# Reshaping a minibinder against a Vibrio DUF927 protein

The surface covered by this binder was mostly loops, with adjoining stretches of helix, and it offered lysines, small polar residues, exposed backbone and a tyrosine ring. It belonged to a DUF927 domain-containing protein from Vibrio, of which the sequence below may be a single domain. All structures and binding outcomes described here were computed, not measured.

Target sequence: MNQPKNSRKNAEAETETSKTTSVDNPFSTILKTGEAPKLGSKSQGTVLYEIAQNSEDNQLYFRIAGQSGGAGLHSKHWVPLNELFQLIESQGDNPWKSQVYKSLYPSGSANNQGFCASIVRDLGLAQKSKSSIYLHVLGDEYQKLKAELLALADKKTK

Starting binder sequence: MLSEKEREEIAYIILKEIVKEIKKLKKKGLINKKEQQKLIQIAKDELDEAFGVDLYSFDFGDEE

Predicted complex (target, then binder):
Amino acid sequence: MNQPKNSRKNAEAETETSKTTSVDNPFSTILKTGEAPKLGSKSQGTVLYEIAQNSEDNQLYFRIAGQSGGAGLHSKHWVPLNELFQLIESQGDNPWKSQVYKSLYPSGSANNQGFCASIVRDLGLAQKSKSSIYLHVLGDEYQKLKAELLALADKKTK
Amino acid sequence: MLSEKEREEIAYIILKEIVKEIKKLKKKGLINKKEQQKLIQIAKDELDEAFGVDLYSFDFGDEE
């Protein structure tokens, strides 16, 4: 099994990893892209996201790649996909708020948690709670969709 | 009592005014970009708790 993480954390939105083409980029292998509807009742547009395999540790990462219809996305931090899975699974049977995603982003924009929440719902890893429209619960097909995401590392990009 | 949507609307209106004032502080040079981002996160956290809503679902031009 490969080591769980590489040498550096992405500490800021404008770190060298945010400049994807000018220097050696371990995240150049994009395995999936997506476009998630924004969740806020007054928000317009979508959140663009990417899943990549880091060439140095062979682990899967995701990031907020952009957004349309509103204020710009400035966090370019690549989040280990396993950190996302661990965070979701740590909630157990309890519904959770978007603020839990704060721990995936060590600093930066106050929009990151909500954009992350949009991505997690689009991936089907979470869904709306029956008890409150603002709470997230585990997606009905969580284990299947988690396995499909992890399998991206074993397939060529389409 | 107020519905979830009514609580959200009130909390959103308050948050907008708080963000507006935080941006004025940054424009005056009294806080920097990191402090602005942190204060907005604190405001969202406190209003979310007080109103039982999720203000992180709204994106603002607070990243600059």

The 64-residue minibinder met the target with two helices and the loop that followed them. Each step tested one or two swaps against the reference, meaning the best design up to that point. Swapped residues always belonged to the binder.

## Step 1: Valine in place of Lys44

Lys44, in the binder's second helix, lay against target Ala110 and hydrogen-bonded to its backbone. With valine in its place, predicted binding was unchanged. Valine made no lasting contact, but binder Tyr56 and Phe60 now touched Ala110, which may have offset the loss. The starting design remained the reference.

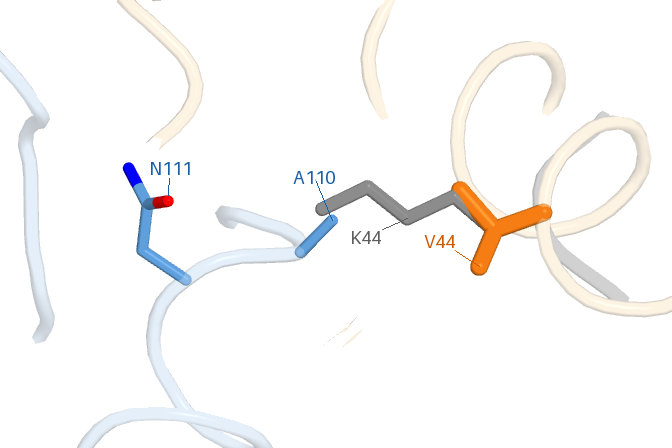
Valine (orange) in place of binder Lys44 (gray), with target Ala110 and Asn111 in blue. Here and below, any dashes link polar atoms that lie close in one sampled model; the description keeps to bonds found in a majority of the models.

## Step 2: Arginine in place of Glu64

The binder's last residue, Glu64, had no stable partner on the target. Reversing its charge with arginine left predicted affinity about the same. Arginine reached target Ala71 and bonded to its backbone, while hydrogen bonds to target Lys97 and Ser98 were lost elsewhere, possibly an even trade. The swap was not kept.

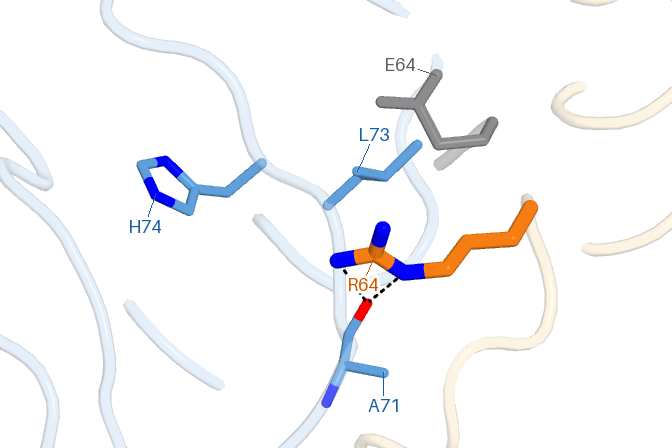
Arginine in place of binder Glu64, with target Ala71, Leu73 and His74.

## Step 3: Isoleucine in place of Glu63

Glu63, in the binder's tail, only grazed target Leu73. Isoleucine in its place reduced predicted binding and was dropped. The variant could not be placed reliably on the target, so its contacts offered no explanation.

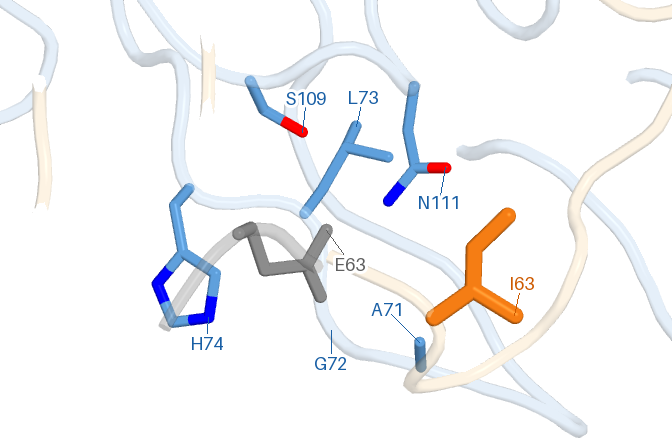
Isoleucine in place of binder Glu63, overlaid on the reference pose, with target residues including Leu73, Ser109 and Asn111.

## Step 4: Glutamate in place of Gln41

Gln41, in the second helix, rested on target Ala110. Predicted affinity held steady when glutamate replaced it. The new carboxylate formed a salt bridge with target Lys102 and a hydrogen bond with target Gln113. However, binder Asp45 lost its own bridge to Lys102, suggesting that the lysine had merely changed partners. The reference stood.

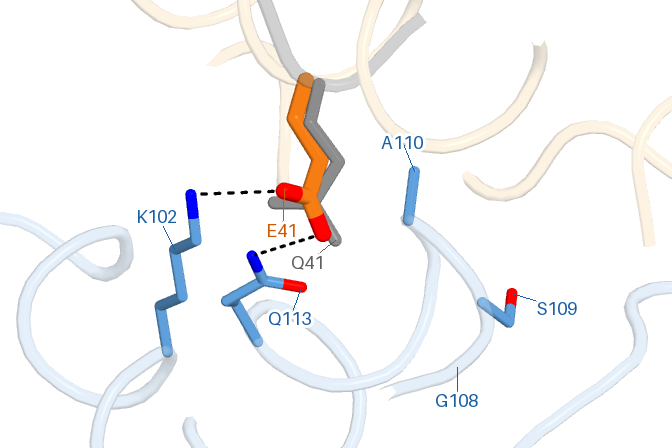
Glutamate in place of binder Gln41, with target residues including Lys102, Ala110 and Gln113.

## Step 5: Leucine in place of Glu8, tyrosine in place of Phe58

Glu8, in the first helix, hydrogen-bonded to target Ser41 and Tyr134, while Phe58, in the binder's loop, lay across target Gly40, Ser41 and Lys42. Together the swaps left predicted binding unchanged, and the pair was set aside.

Tyrosine added a hydrogen bond to target Ser41. Leucine touched target Ile133 but had no polar group to maintain the glutamate's bonds, so a gain and a loss may have cancelled.

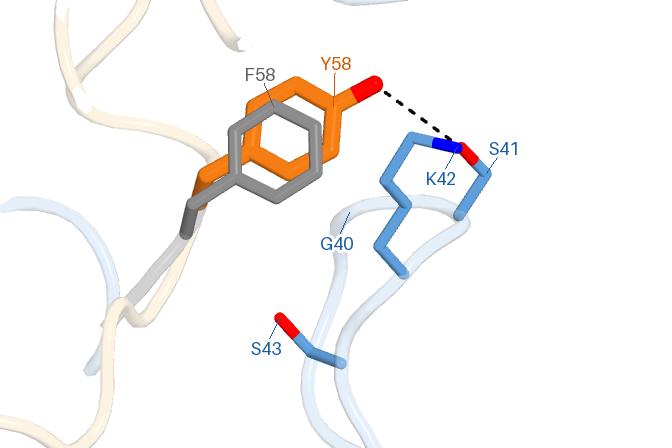
Tyrosine in place of binder Phe58, with target Gly40, Ser41, Lys42 and Ser43.

## Step 6: Isoleucine in place of Gln41, tyrosine in place of Phe58

This step changed both the helix residue resting on target Ala110 and the loop ring covering target Gly40 to Lys42. Predicted binding improved, and the variant became the reference.

Ile41 stayed on Ala110, plausibly a better match for alanine's methyl group than a polar amide. Tyr58 preserved ring packing and hydrogen-bonded to target Ser41. Neither swap was tested alone, so the credit belonged to the pair.

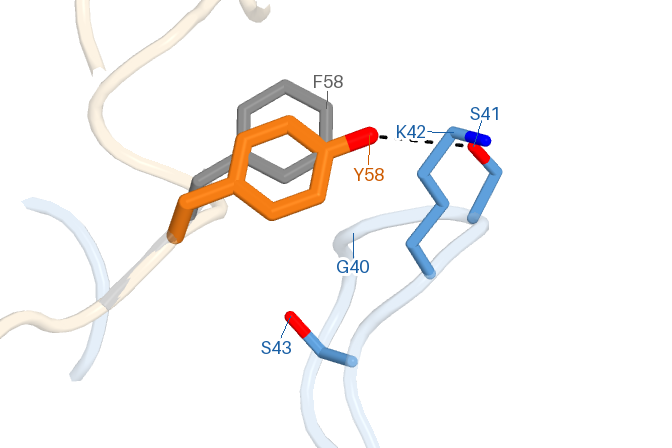
Tyrosine in place of binder Phe58, beside the target stretch from Gly40 to Ser43.

## Step 7: Valine in place of Glu4, tyrosine in place of Asp48

Glu4, in the first helix, hydrogen-bonded to target Ser132 and held target Tyr134 through packing and a backbone bond. Asp48, in the second helix, brushed target Lys97. Predicted affinity decreased, and neither swap was kept.

Val4 lay against target Ile133 and Tyr134 without the hydrogen bonds, and Tyr48 leaned on Lys97. The added packing perhaps failed to repay the lost polar contacts, though either swap could have been responsible.

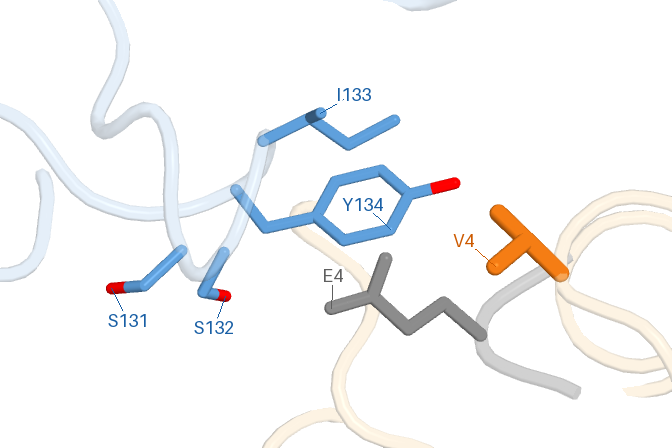
Valine in place of binder Glu4, with target Ser131, Ser132, Ile133 and Tyr134.

## Step 8: Phenylalanine in place of Val53, threonine in place of Asp54

These neighbours in the binder's loop both pressed against target Tyr134, and Asp54 also hydrogen-bonded to target Ser98. Predicted binding was sharply reduced, so the reference stayed. No dependable bound arrangement emerged. The bulky ring may have crowded Tyr134, or threonine may have been a poor substitute for the carboxylate.

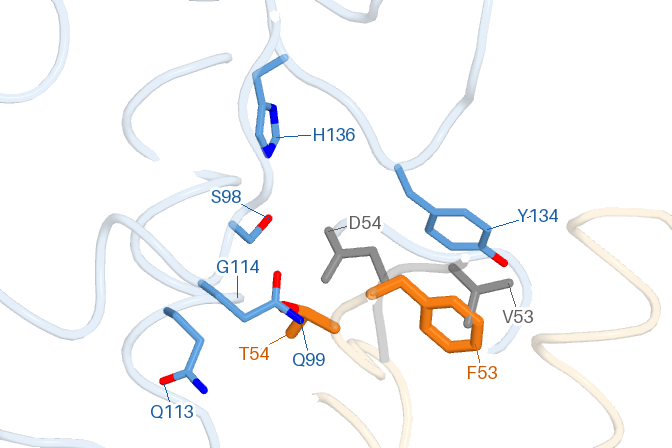
Phenylalanine and threonine in place of binder Val53 and Asp54, with target residues including Ser98, Tyr134 and His136.

## Step 9: Glycine in place of Lys5, glutamate in place of Ser57

Lys5, in the first helix, scarcely reached target Tyr134. Ser57, in the loop, touched target Leu39 and bonded through its backbone to target Ser43. Predicted affinity increased, and both swaps entered the reference.

Glu57 kept those contacts and extended onto target Gly40, while Gly5 remained peripheral. Binder Gln37 also gained a bond to the backbone of target Ala110. Both swaps made the binder more negative, which may have suited this lysine-bearing surface, but their effects were not separated.

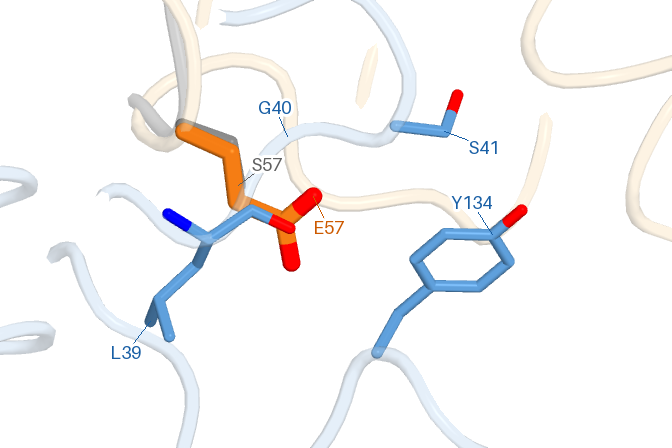
Glutamate in place of binder Ser57, with target Leu39, Gly40, Ser41 and Tyr134.

## Step 10: Arginine in place of Glu4, methionine in place of Tyr56

Glu4 now touched target Ile133 and Tyr134, and Tyr56, in the binder's loop, covered target Ser98, Gln99 and Gln113. The result was a large decrease in predicted affinity, and the pair was discarded.

Arg4 retained only Ile133, and binder Glu8 lost its bond to Tyr134. Met56 reached the same partners as the tyrosine had. A looser hold on Tyr134, the added positive charge or the loss of a flat ring could each have contributed.

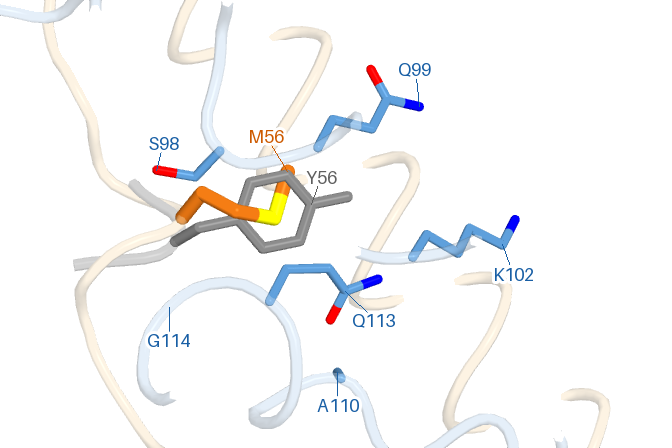
Methionine in place of binder Tyr56, with target residues including Ser98, Gln99 and Gln113.

## Step 11: Isoleucine in place of Val53

Val53 sat against the ring of target Tyr134, and isoleucine lengthened it by one carbon. Predicted binding was greatly reduced, so valine stayed.

Ile53 still touched Tyr134. Binder Tyr56 lost contact with target Ser98, and binder Glu57 gained a backbone bond to target Gly40. These small changes did not explain so large a drop, although a tight space at position 53 would fit both this result and step 8.

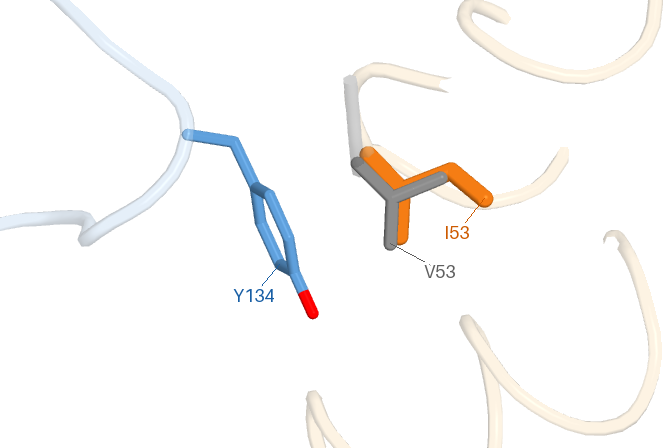
Isoleucine in place of binder Val53, with target Tyr134.

## Step 12: Isoleucine in place of Val53, tryptophan in place of Tyr58

Val53 touched target Tyr134, while Tyr58 packed and hydrogen-bonded along target Gly40 to Lys42. Predicted affinity decreased steeply, and the reference was retained.

Ile53 stayed on Tyr134, but Trp58 left the tyrosine's site and made only a backbone bond to target Asn111. The larger ring may not have fitted. Since isoleucine alone had already caused a large drop, tryptophan's own cost remained unknown.

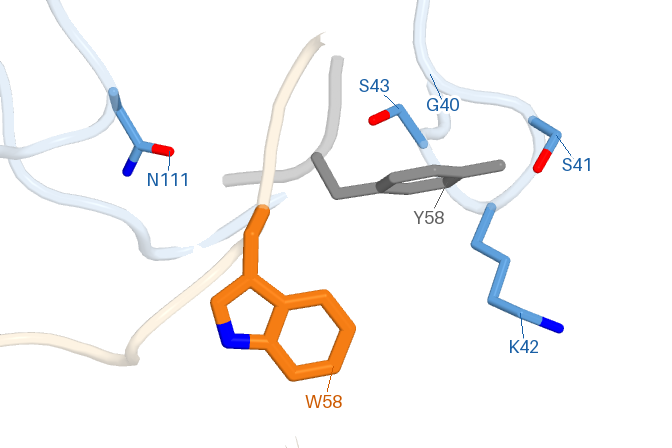
Tryptophan in place of binder Tyr58, with target Gly40 to Ser43 and Asn111.

## Step 13: Aspartate in place of Glu49, lysine in place of Asp54

Glu49, in the second helix, formed a salt bridge with target Lys97. Asp54 bonded to target Ser98 and touched target Tyr134. These swaps strongly reduced predicted binding and were not carried forward.

The variant's position on the target was uncertain. The shorter acid may have fallen short of Lys97, and a lysine at position 54 may have been repelled by nearby positive charge.

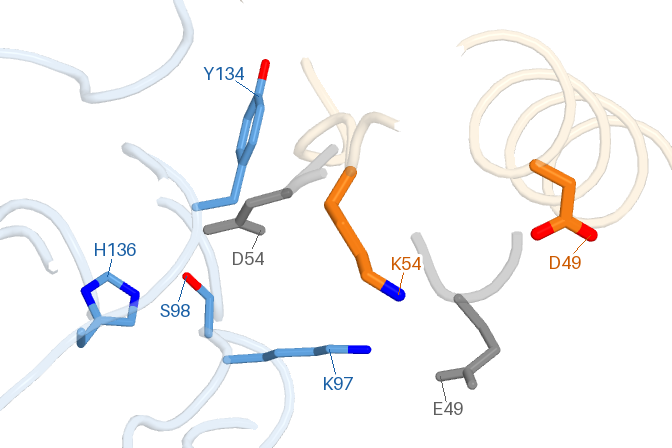
Aspartate and lysine in place of binder Glu49 and Asp54, with target Lys97, Ser98, Tyr134 and His136.

## Step 14: Isoleucine in place of Glu9, glutamate in place of Asp59

Glu9, in the first helix, paired with target Lys42. Asp59, in the loop, paired with target Lys38, bonded to the backbone of target Gly72 and nestled against target Asn111 and Phe115. Predicted affinity decreased markedly, and both original residues stayed.

No reliable complex was obtained. Isoleucine could not form a salt bridge, and glutamate, despite keeping the charge, may have been too long for the aspartate's niche.

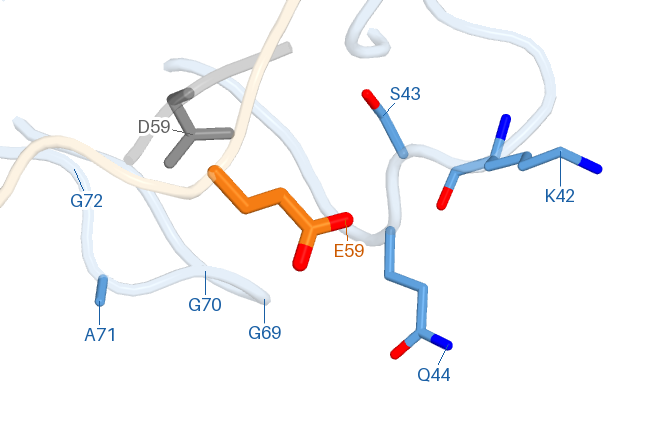
Glutamate in place of binder Asp59, overlaid on the reference pose, with target residues including Lys42, Ser43 and Gly72.

## Step 15: Aspartate in place of Glu4

Glu4 lay against target Ile133 and Tyr134, with its backbone bonded to the latter. Shortening it to aspartate improved predicted binding, giving a new reference.

Asp4 kept the packing and backbone bond to Tyr134 but no longer touched Ile133, so the contacts did not explain the gain. Unlike valine and arginine, it preserved the negative charge, and its shorter side chain may have been easier to accommodate.

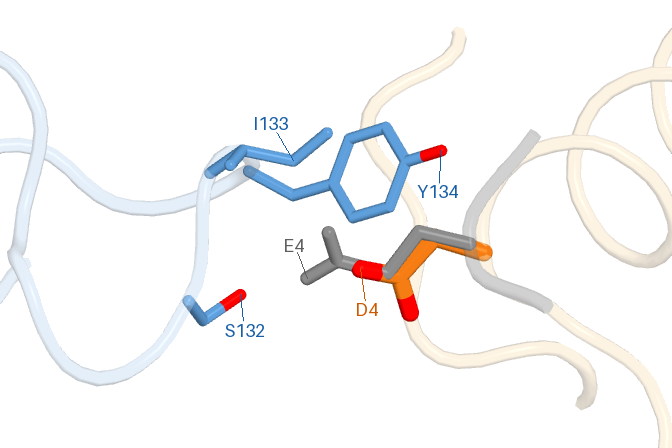
Aspartate in place of binder Glu4, with target Ser132, Ile133 and Tyr134.

## Step 16: Glutamine in place of Lys44, leucine in place of Asp45

In the second helix, Lys44 bonded to the backbone of target Ala110, and Asp45 made glancing contact with target Gln99. Predicted binding was much reduced, and the pair was dropped.

Both new residues touched Ala110, and Gln44 bonded to target Asn111, but the binder shifted. Its Asp4 lost the bond to target Tyr134, and its Gln37 lost contacts with target Ser109 and Ala110. The local gains seemingly came at the expense of the wider fit.

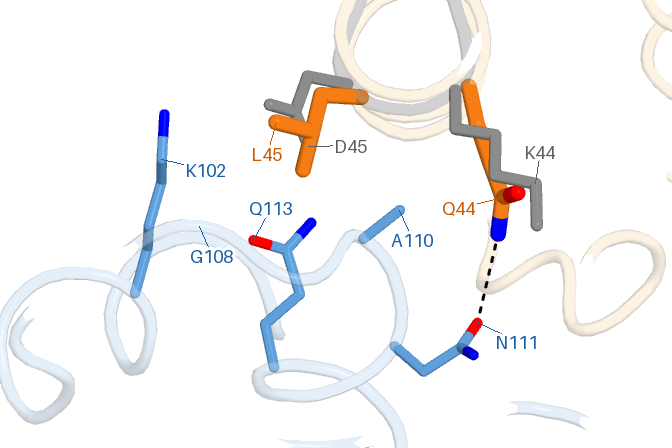
Glutamine and leucine in place of binder Lys44 and Asp45, with the old binder overlaid on the new pose near target Lys102, Ala110 and Asn111.

## Step 17: Leucine in place of Tyr56, phenylalanine in place of Tyr58

Tyr56 covered target Ser98, Gln99 and Gln113, while Tyr58 lay on target Gly40 and Lys42 and bonded to target Ser41. Replacing both greatly decreased predicted affinity, leaving the reference as it was.

The binder moved, with Leu56 settling on target Leu39, Gly40 and Gly114, and Phe58 on target Ala110. Phenylalanine had occupied the usual site in the starting design, so losing Tyr56 seemed the likelier cause, although this was not isolated.

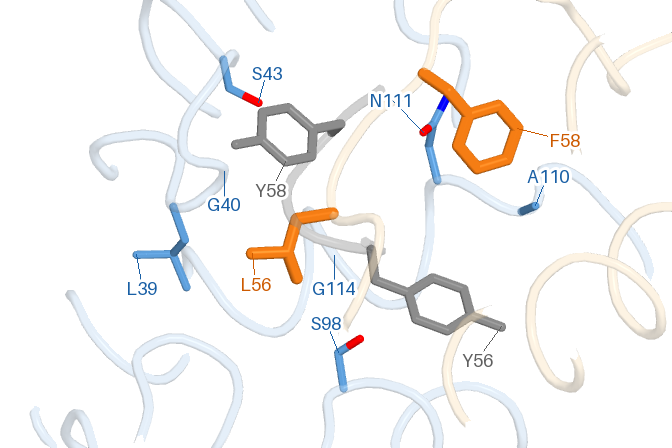
Leucine and phenylalanine in place of binder Tyr56 and Tyr58, with target residues including Leu39, Gly40, Ala110 and Gly114.

## The final design

The best design was the reference from step 15, whose predicted binding was greatly improved over the start. It carried aspartate in place of Glu4, glycine in place of Lys5, isoleucine in place of Gln41, glutamate in place of Ser57 and tyrosine in place of Phe58.

Final binder sequence: MLSDGEREEIAYIILKEIVKEIKKLKKKGLINKKEQQKLIIIAKDELDEAFGVDLYEYDFGDEE

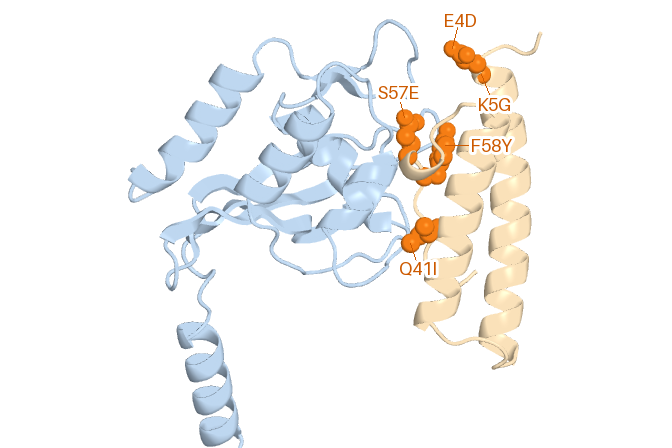
The final complex, with the target pale blue, the binder pale orange and the side chains that differ from the start as orange spheres.

## What this target wants from a binder

The binder's loop from position 53 to 60 carried much of the modelled interface. The predictions favored a compact valine at 53 against target Tyr134, aspartate at 54 bonding to target Ser98, a tyrosine ring at 56 over target Gln99 and Gln113, and aspartate at 59 paired with target Lys38. Glutamate at 57 and tyrosine at 58 suited the target loop from Leu39 to Ser43. Of these preferences, only the one at 53 was tested alone.

On the helices, the predictions favored a short acid at position 4, which held target Tyr134 alongside binder Glu8. Around target Ala110, the best design combined nonpolar packing from positions 40 and 41 with hydrogen-bond donors at 37 and 44, although the latter could be lost without predicted cost.

The predictions argued most directly against extra bulk at 53 and isoleucine at 63. Paired swaps also cautioned against replacing the aspartates at 54 and 59, removing the ring at 56 or putting positive charges in place of interface acids. New contacts alone were a poor guide, since several came with losses elsewhere and no increase in predicted affinity.